User: The target is a bacterial Fido domain-containing protein, and the site spans helices and neighboring loops. The binder is a nanobody, numbered sequentially.

Target: MIRLAKGQVLQMHAELIAAAGGSSGIRDEALLDAALAAPFMSFGGMDLYPSLEQKAARLGYGLIKNHAMIDGNKRIGAHAMLVFLALNGIRLQYTQEELYTIILDVASGKSSQENLLTWIEAHKKT

Starting binder: QVQLVESGGGLVQPGRSLRLSCAASGYSGIFLEMAWYRQAPGKQRELVASIFTFGITIYADSVKGRFTISRDNGKNTVYLQMNSLKPEDTAVYYCNVGLGEYWGQGTQVTVSS

Backbone model:
């Protein structure tokens, strides 16, 4: 399993800000660290998120909802999730409108982490 | 609108090299990931290599050590240097960017004696 390092996530965020605008920087580093660690946590010797898809959903959800960056929390959440899946051999198929919709729904509270996982599963390439 | 144009394919003998290029136009940013896929007759399209802006590359096991992916962000262009070509490398090679969003039309690579 290939895992995104904090520095890689920060580099991705900086590039997303440079391309589409907004203020760079971290609002709350502890919340960023929490969002990056949560997908890989275990309890009682068992992974909380055993599958790659579950880890990806937790990563995207946590980055969006923890709101650790000054700007671009939706963008980094979506992209870190998709990049993590791609690094681990899982490619999704979706339109930009489909991605935008699910990410906005997560950010607004209309979609849960479980809904995001279901979305990932539904968009896997066969 | 984003357009992808592949070039550099052709017919070559085994053991020879080719360099593929794919130029993206109509996009004002930098793609976080750019990739090459291939599809041989009767087979599913498969990832050959991908490259991220932060320096991570991914290769299919069948091409490791022979193929090298690189990119020029100033030109929104991705390259595939294909060395020590084998007949099993024969396929249509497709450029892909935007983590699956945009695809080129493909360029044929044929490796035959």
């Amino acid at each position: 399993m290939i895992r995104l390092a904090k520095g890689q996530v920060l580099q991705m965020h900086a590039e997303l800000i440079a391309a589409a605008g907004g203020s760079s920087g971290i609002r709350d580093e502890a919340l960023l660290d929490a969002a990056l660690a949560a997908p890989f946590m275990s309890f009682g010797g068992m992974d909380l998120y055993p599958s790659l898809e579950q880890k990806a959903a937790r990563l995207g959800y946590g980055l969006i909802k923890n709101h650790a960056m000054i700007d671009g929390n939706k963008r980094i959440g979506a992209h870190a999730m998709l990049v993590f899946l791609a690094l681990n051999g899982i490619r999704l198929q979706y339109t930009q409108e489909e991605l935008y919709t699910i990410i906005l729904d997560v950010a607004s509270g209309k979609s849960s982490q479980e809904n995001l996982l279901t979305w990932i599963e539904a968009h896997k390439k066969t | 609108q984003v357009q992808l144009v592949e070039s550099g394919g052709g017919l070559v003998q085994p053991g020879r090299s080719l360099r593929l290029s794919c130029a993206a136009s109509g996009y004002s940013g930098i793609f976080l990931e750019m990739a090459w896929y291939r599809q041989a007759p009767g087979k599913q399209r498969e990832l050959v290599a991908s490259i991220f802006t932060f320096g991570i590359t991914i290769y299919a096991d069948s091409v490791k050590g022979r193929f090298t992916i690189s990119r020029d962000n100033g030109k929104n262009t991705v390259y595939l240097q294909m060395n020590s070509l084998k007949p099993e490398d024969t396929a249509v090679y497709y450029c892909n960017v935007g983590l699956g969003e945009y695809w080129g039309q493909g360029t044929q690579v044929t490796v035959s004696s």

How do they meet?

Expert: All structures and binding outcomes here come from a model, not from measurement. Binder Leu32, Phe52 and Phe54 lie against the helices, while binder Glu33, Tyr37 and Ser50 engage target Arg91.

User: What if the binder changes serine 28 to threonine, threonine 53 to serine and isoleucine 58 to leucine?

Expert: Predicted binding is much stronger, making this the running best. Binder Thr28 now grazes target Ala18 and Ala19, and Leu58 still covers target Leu87. Binder Ser53 keeps the hydrogen bond to target Glu15 and adds a backbone bond to Gln11, perhaps because a smaller residue sits closer. No single change can be credited.

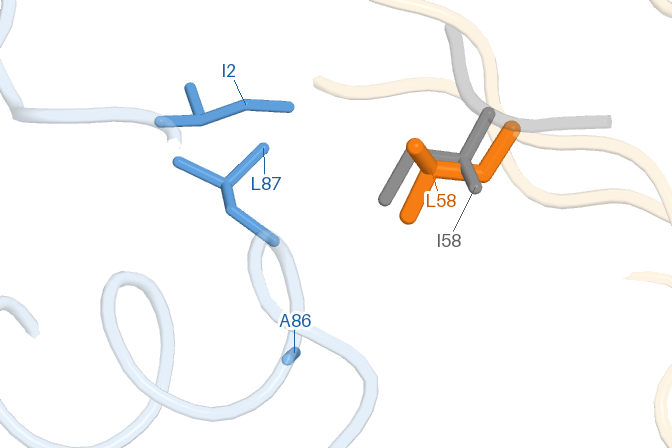
Isoleucine 58 to leucine near Ala86 and Leu87, with the old side chain gray, the new orange and target residues blue. These views use one predicted model apiece and draw its polar contacts as dashes; the text follows the consensus of the predictions, so the two can differ.

User: Isoleucine 30 to valine, glutamate 33 to glycine and phenylalanine 54 to tyrosine?

Expert: The calculation strongly disfavors this mutant and finds no reliable pose. Glycine cannot keep the salt bridge to target Arg91, and tyrosine brings a hydroxyl to a largely nonpolar patch.

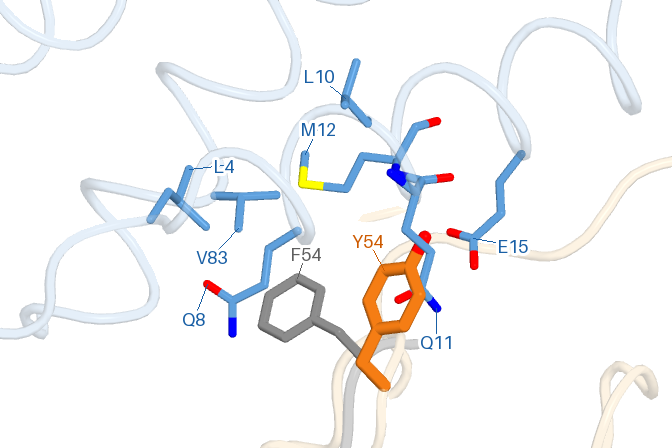
Phenylalanine 54 to tyrosine, overlaid near target Gln8 and Met12.

User: Tyrosine 27 to alanine, threonine 28 to glutamine and phenylalanine 54 to leucine?

Expert: Predicted binding is much weaker, with placement uncertain. Binder Phe54 spans target Leu4, Gln8, Met12, Val83 and Leu87, a surface leucine may be too small to cover.

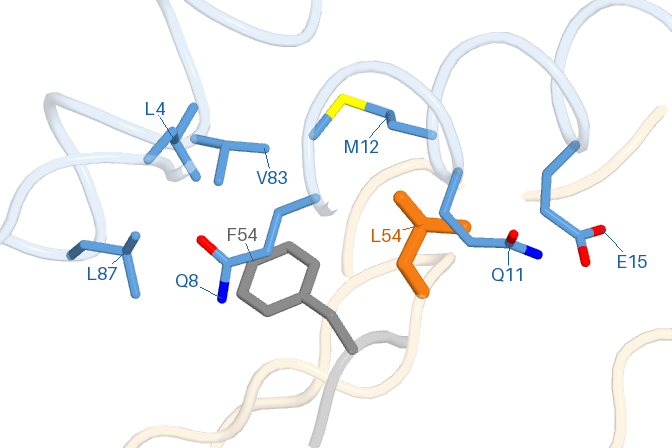
Phenylalanine 54 to leucine near target Met12 and Val83.

User: Leucine 32 to tyrosine, phenylalanine 54 to tryptophan and leucine 58 to methionine?

Expert: These are predicted to be strongly deleterious. Binder Tyr32 adds hydrogen bonds to target Glu15 and His79, but binder Ser53 loses its Glu15 bond and Trp54 misses target Leu87. The bigger rings may strain the fit.

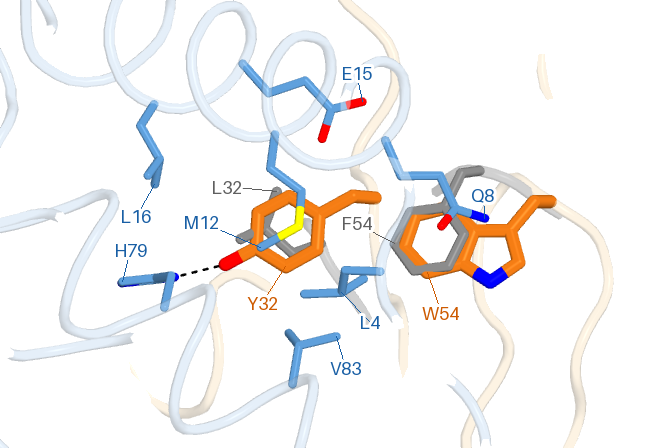
Phenylalanine 54 to tryptophan and leucine 32 to tyrosine near target Met12 and His79.

User: Isoleucine 56 to threonine?

Expert: Predicted binding is stronger, so this becomes the running best. Either residue rests on target Leu87, and binder Tyr27 loosens from target Ala19, so the contacts leave the gain unexplained.

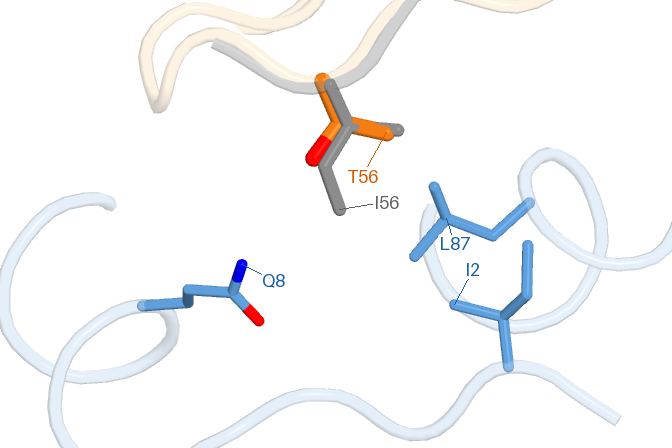
Isoleucine 56 to threonine near target Leu87.

User: Serine 50 to glutamate?

Expert: The calculation disfavors it, although a hydrogen bond to target Arg91 becomes a salt bridge. Binder Glu33 already pairs with that arginine, so the two carboxylates may repel.

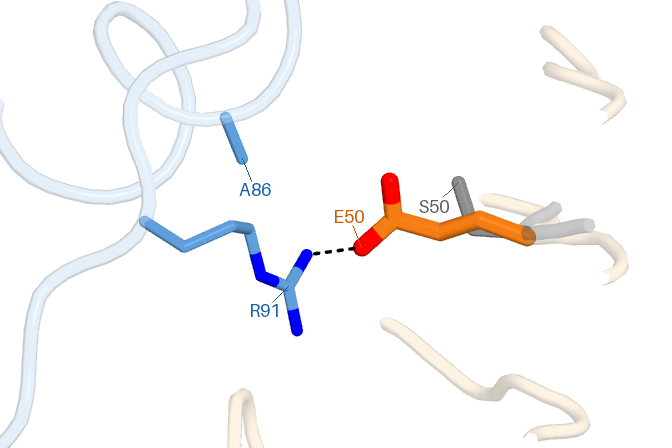
Serine 50 to glutamate near target Arg91.

User: Leucine 32 to arginine, serine 53 to asparagine and leucine 58 to arginine?

Expert: Predicted binding is far weaker, and no dependable pose emerges. The leucines cover target Met12, Leu16 and Leu87, where burying charges is probably costly.

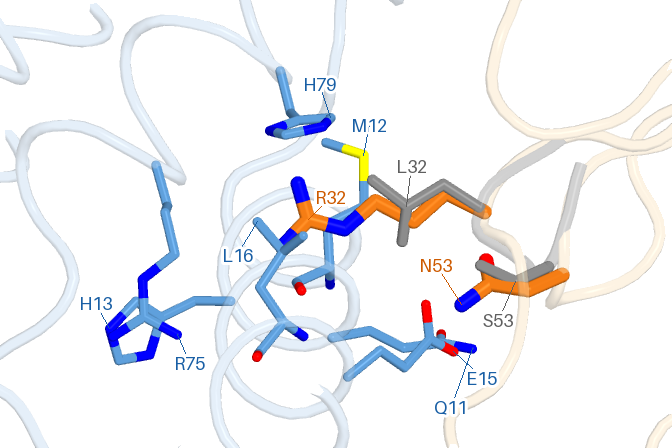
Leucine 32 to arginine and serine 53 to asparagine, overlaid near target Met12 and Glu15.

User: Tyrosine 27 to aspartate, glutamate 33 to leucine and phenylalanine 54 to arginine?

Expert: The calculation heavily disfavors this mutant and cannot place it securely. Target Arg91 loses its charged partner, and arginine likely suits the ring's greasy patch poorly.

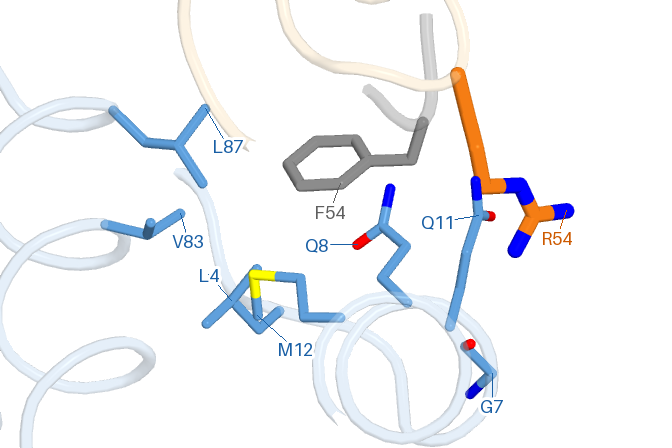
Phenylalanine 54 to arginine, overlaid near target Leu4 and Val83.

User: Isoleucine 30 to arginine, leucine 32 to arginine and glutamate 33 to glutamine?

Expert: They are predicted to be very deleterious, leaving the pose unresolved. Glutamine lacks the charge to pair with target Arg91, and any attraction between the arginines and target Glu15 apparently fails to compensate.

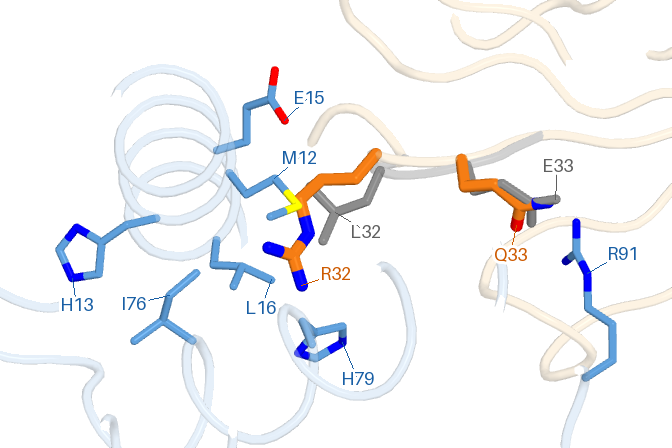
Leucine 32 to arginine and glutamate 33 to glutamine, overlaid near target His79 and Arg91.

User: Leucine 32 to alanine, phenylalanine 52 to leucine and phenylalanine 54 to leucine?

Expert: Much weaker binding is predicted, without a trustworthy pose. All three side chains shrink, probably leaving gaps over target Met12, Val83 and Leu87.

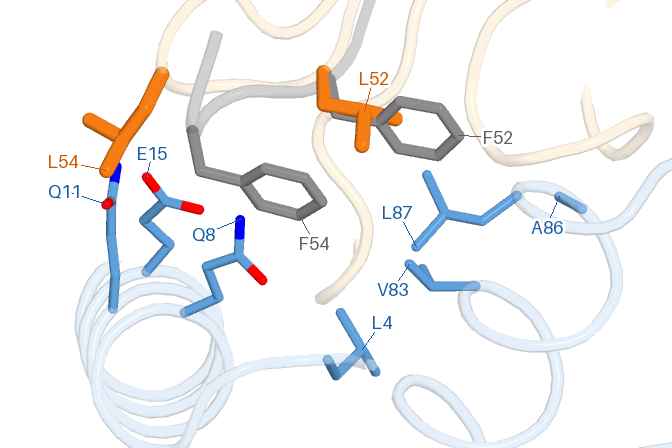
Phenylalanines 52 and 54 to leucine, overlaid near target Val83 and Leu87.

User: Phenylalanine 54 to arginine, leucine 58 to threonine and leucine 99 to phenylalanine?

Expert: This is strongly disfavored by the calculation, and the binder docks differently. Its Arg54 only brushes target Glu15, Thr58 moves from target Leu87 to Gly7, and Phe99 lacks the backbone bond to target Tyr94.

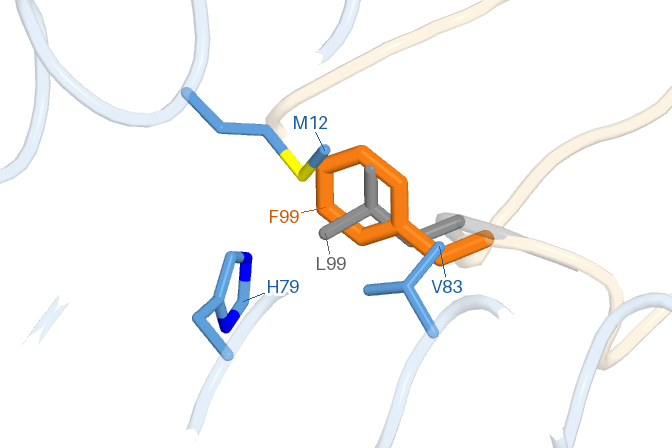
Leucine 99 to phenylalanine near target Met12 and Val83, with the old binder overlaid.

User: Tyrosine 27 to histidine, leucine 32 to glutamine and serine 53 to aspartate?

Expert: Predicted binding is much weaker, with no convincing pose. Aspartate may repel target Glu15, serine's hydrogen-bond partner, while polar glutamine seems ill suited to target Met12 and Leu16.

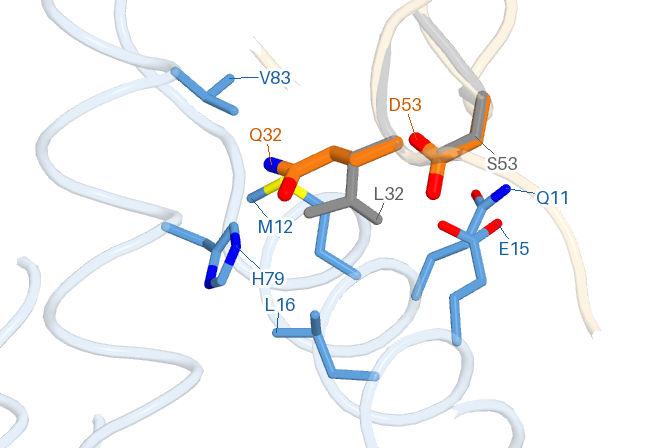
Leucine 32 to glutamine and serine 53 to aspartate, overlaid near target Glu15 and Leu16.

User: Isoleucine 30 to tyrosine, phenylalanine 54 to leucine and leucine 99 to phenylalanine?

Expert: The set is predicted to be highly deleterious, and its placement is doubtful. Losing the ring over target Met12 may leave a gap, while the new rings may crowd target Glu15 and Val83.

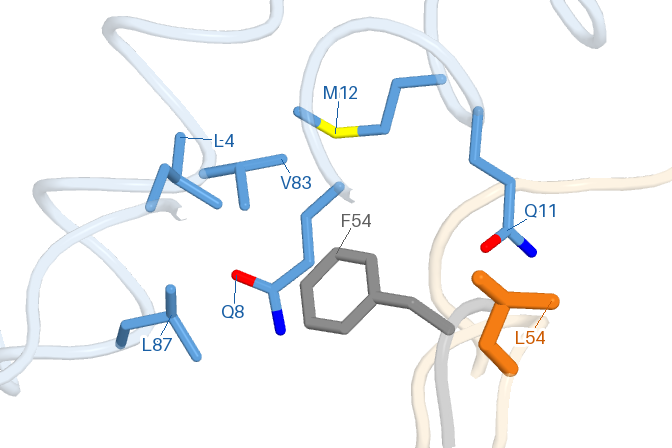
Phenylalanine 54 to leucine, overlaid near target Leu4 and Met12.

User: Tyrosine 27 to asparagine, isoleucine 30 to leucine and serine 53 to threonine?

Expert: Predicted binding is far weaker. Threonine preserves serine's hydrogen bonds, but binder positions 27 and 30 let go of target Ala19 and Glu15, suggesting that this edge of CDR1 matters.

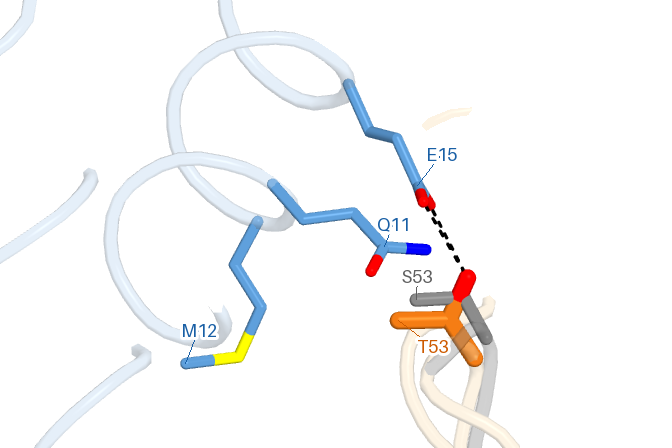
Serine 53 to threonine near target Gln11 and Glu15.

User: Isoleucine 30 to threonine, leucine 32 to isoleucine and glycine 100 to asparagine?

Expert: The calculation favors this mutant, now the running best. Binder Thr30 stays on target Glu15, Ile32 keeps target Met12, Leu16 and His79, and Asn100 newly skims target Leu92, Tyr94 and Gln96. Binder Tyr37 gains a hydrogen bond to target Arg91, though some packing on target Ala86 and Leu87 goes.

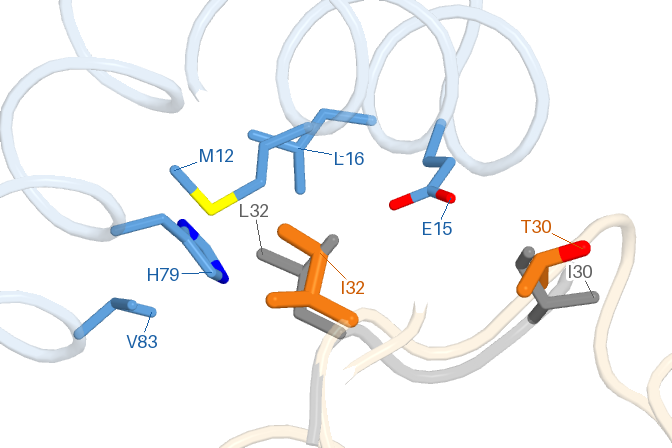
Leucine 32 to isoleucine and isoleucine 30 to threonine near target Glu15 and Leu16.

User: Glutamate 33 to tyrosine, serine 50 to tyrosine and phenylalanine 54 to tyrosine?

Expert: Predicted binding is much weaker, and the pose is unsettled. Bulky rings replace two partners of target Arg91, removing the salt bridge and probably crowding the arginine.

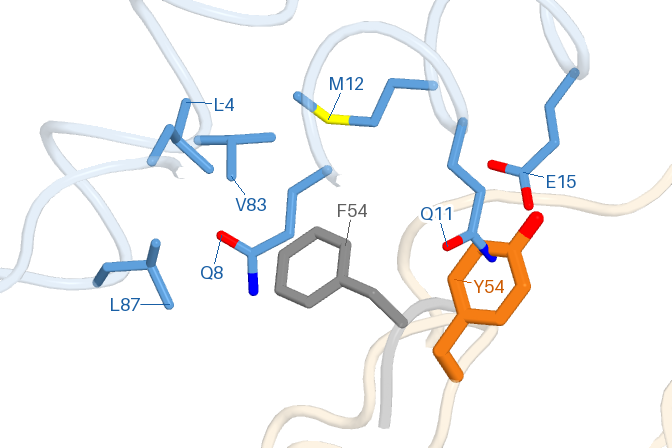
Phenylalanine 54 to tyrosine, overlaid near target Met12 and Val83.

User: Threonine 28 to serine, phenylalanine 54 to leucine and asparagine 100 to serine?

Expert: These are predicted to be strongly deleterious. The pose shifts, neither serine holds a contact, and binder Leu54 reaches target Gln8 and Leu87 but misses Leu4, Met12 and Val83.

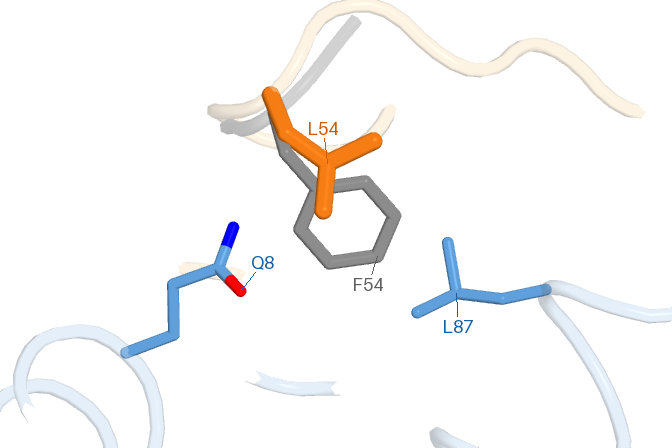
Phenylalanine 54 to leucine near target Gln8 and Leu87, with the old binder overlaid.

User: Isoleucine 32 to leucine, serine 53 to threonine and asparagine 100 to glycine?

Expert: Weaker binding is predicted. Binder positions 32 and 53 keep their partners, but Gly100 loses asparagine's light contacts and binder Tyr37 loses its bond to target Arg91. Renewed packing on target Ala86 and Leu87 apparently does not compensate.

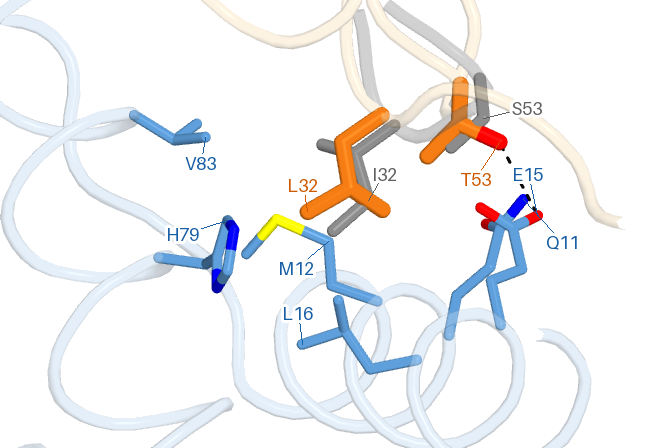
Isoleucine 32 to leucine and serine 53 to threonine near target Met12 and Glu15.

User: Which design is best overall?

Expert: The one carrying Thr28, Thr30, Ile32, Ser53, Thr56, Leu58 and Asn100. Its interface is confidently modelled, and its predicted binding is much stronger than the start's.

Final binder: QVQLVESGGGLVQPGRSLRLSCAASGYTGTFIEMAWYRQAPGKQRELVASIFSFGTTLYADSVKGRFTISRDNGKNTVYLQMNSLKPEDTAVYYCNVGLNEYWGQGTQVTVSS

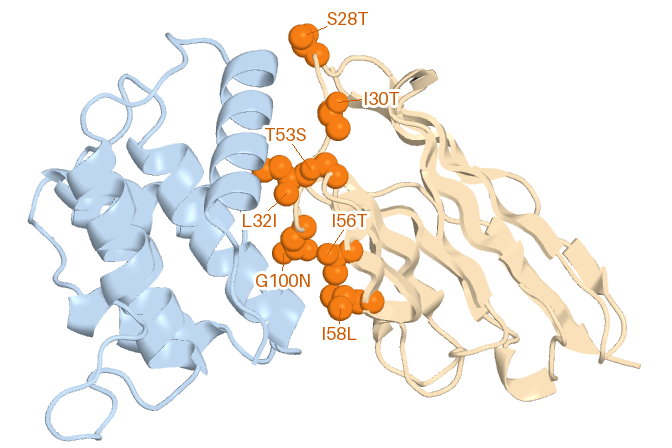
The final complex, with the target pale blue, the binder pale orange and changed side chains as orange spheres.

User: What does this target want from a binder?

Expert: The predictions favor nonpolar cover for the helices: phenylalanines at binder positions 52 and 54, and medium aliphatic residues at 32 and 99, the latter also making a backbone bond to target Tyr94. They favor one acid, binder Glu33, with neutral Tyr37 and Ser50 around target Arg91, a small hydroxyl residue at 53 facing target Glu15, and threonine at 56 beside target Leu87.

They disfavor a second acid at binder position 50, and every mutant that replaces Phe54 or Glu33 or makes position 32 polar, tiny or bulky. Only the changes at 50 and 56 appear alone, so the other preferences are inferred from combinations.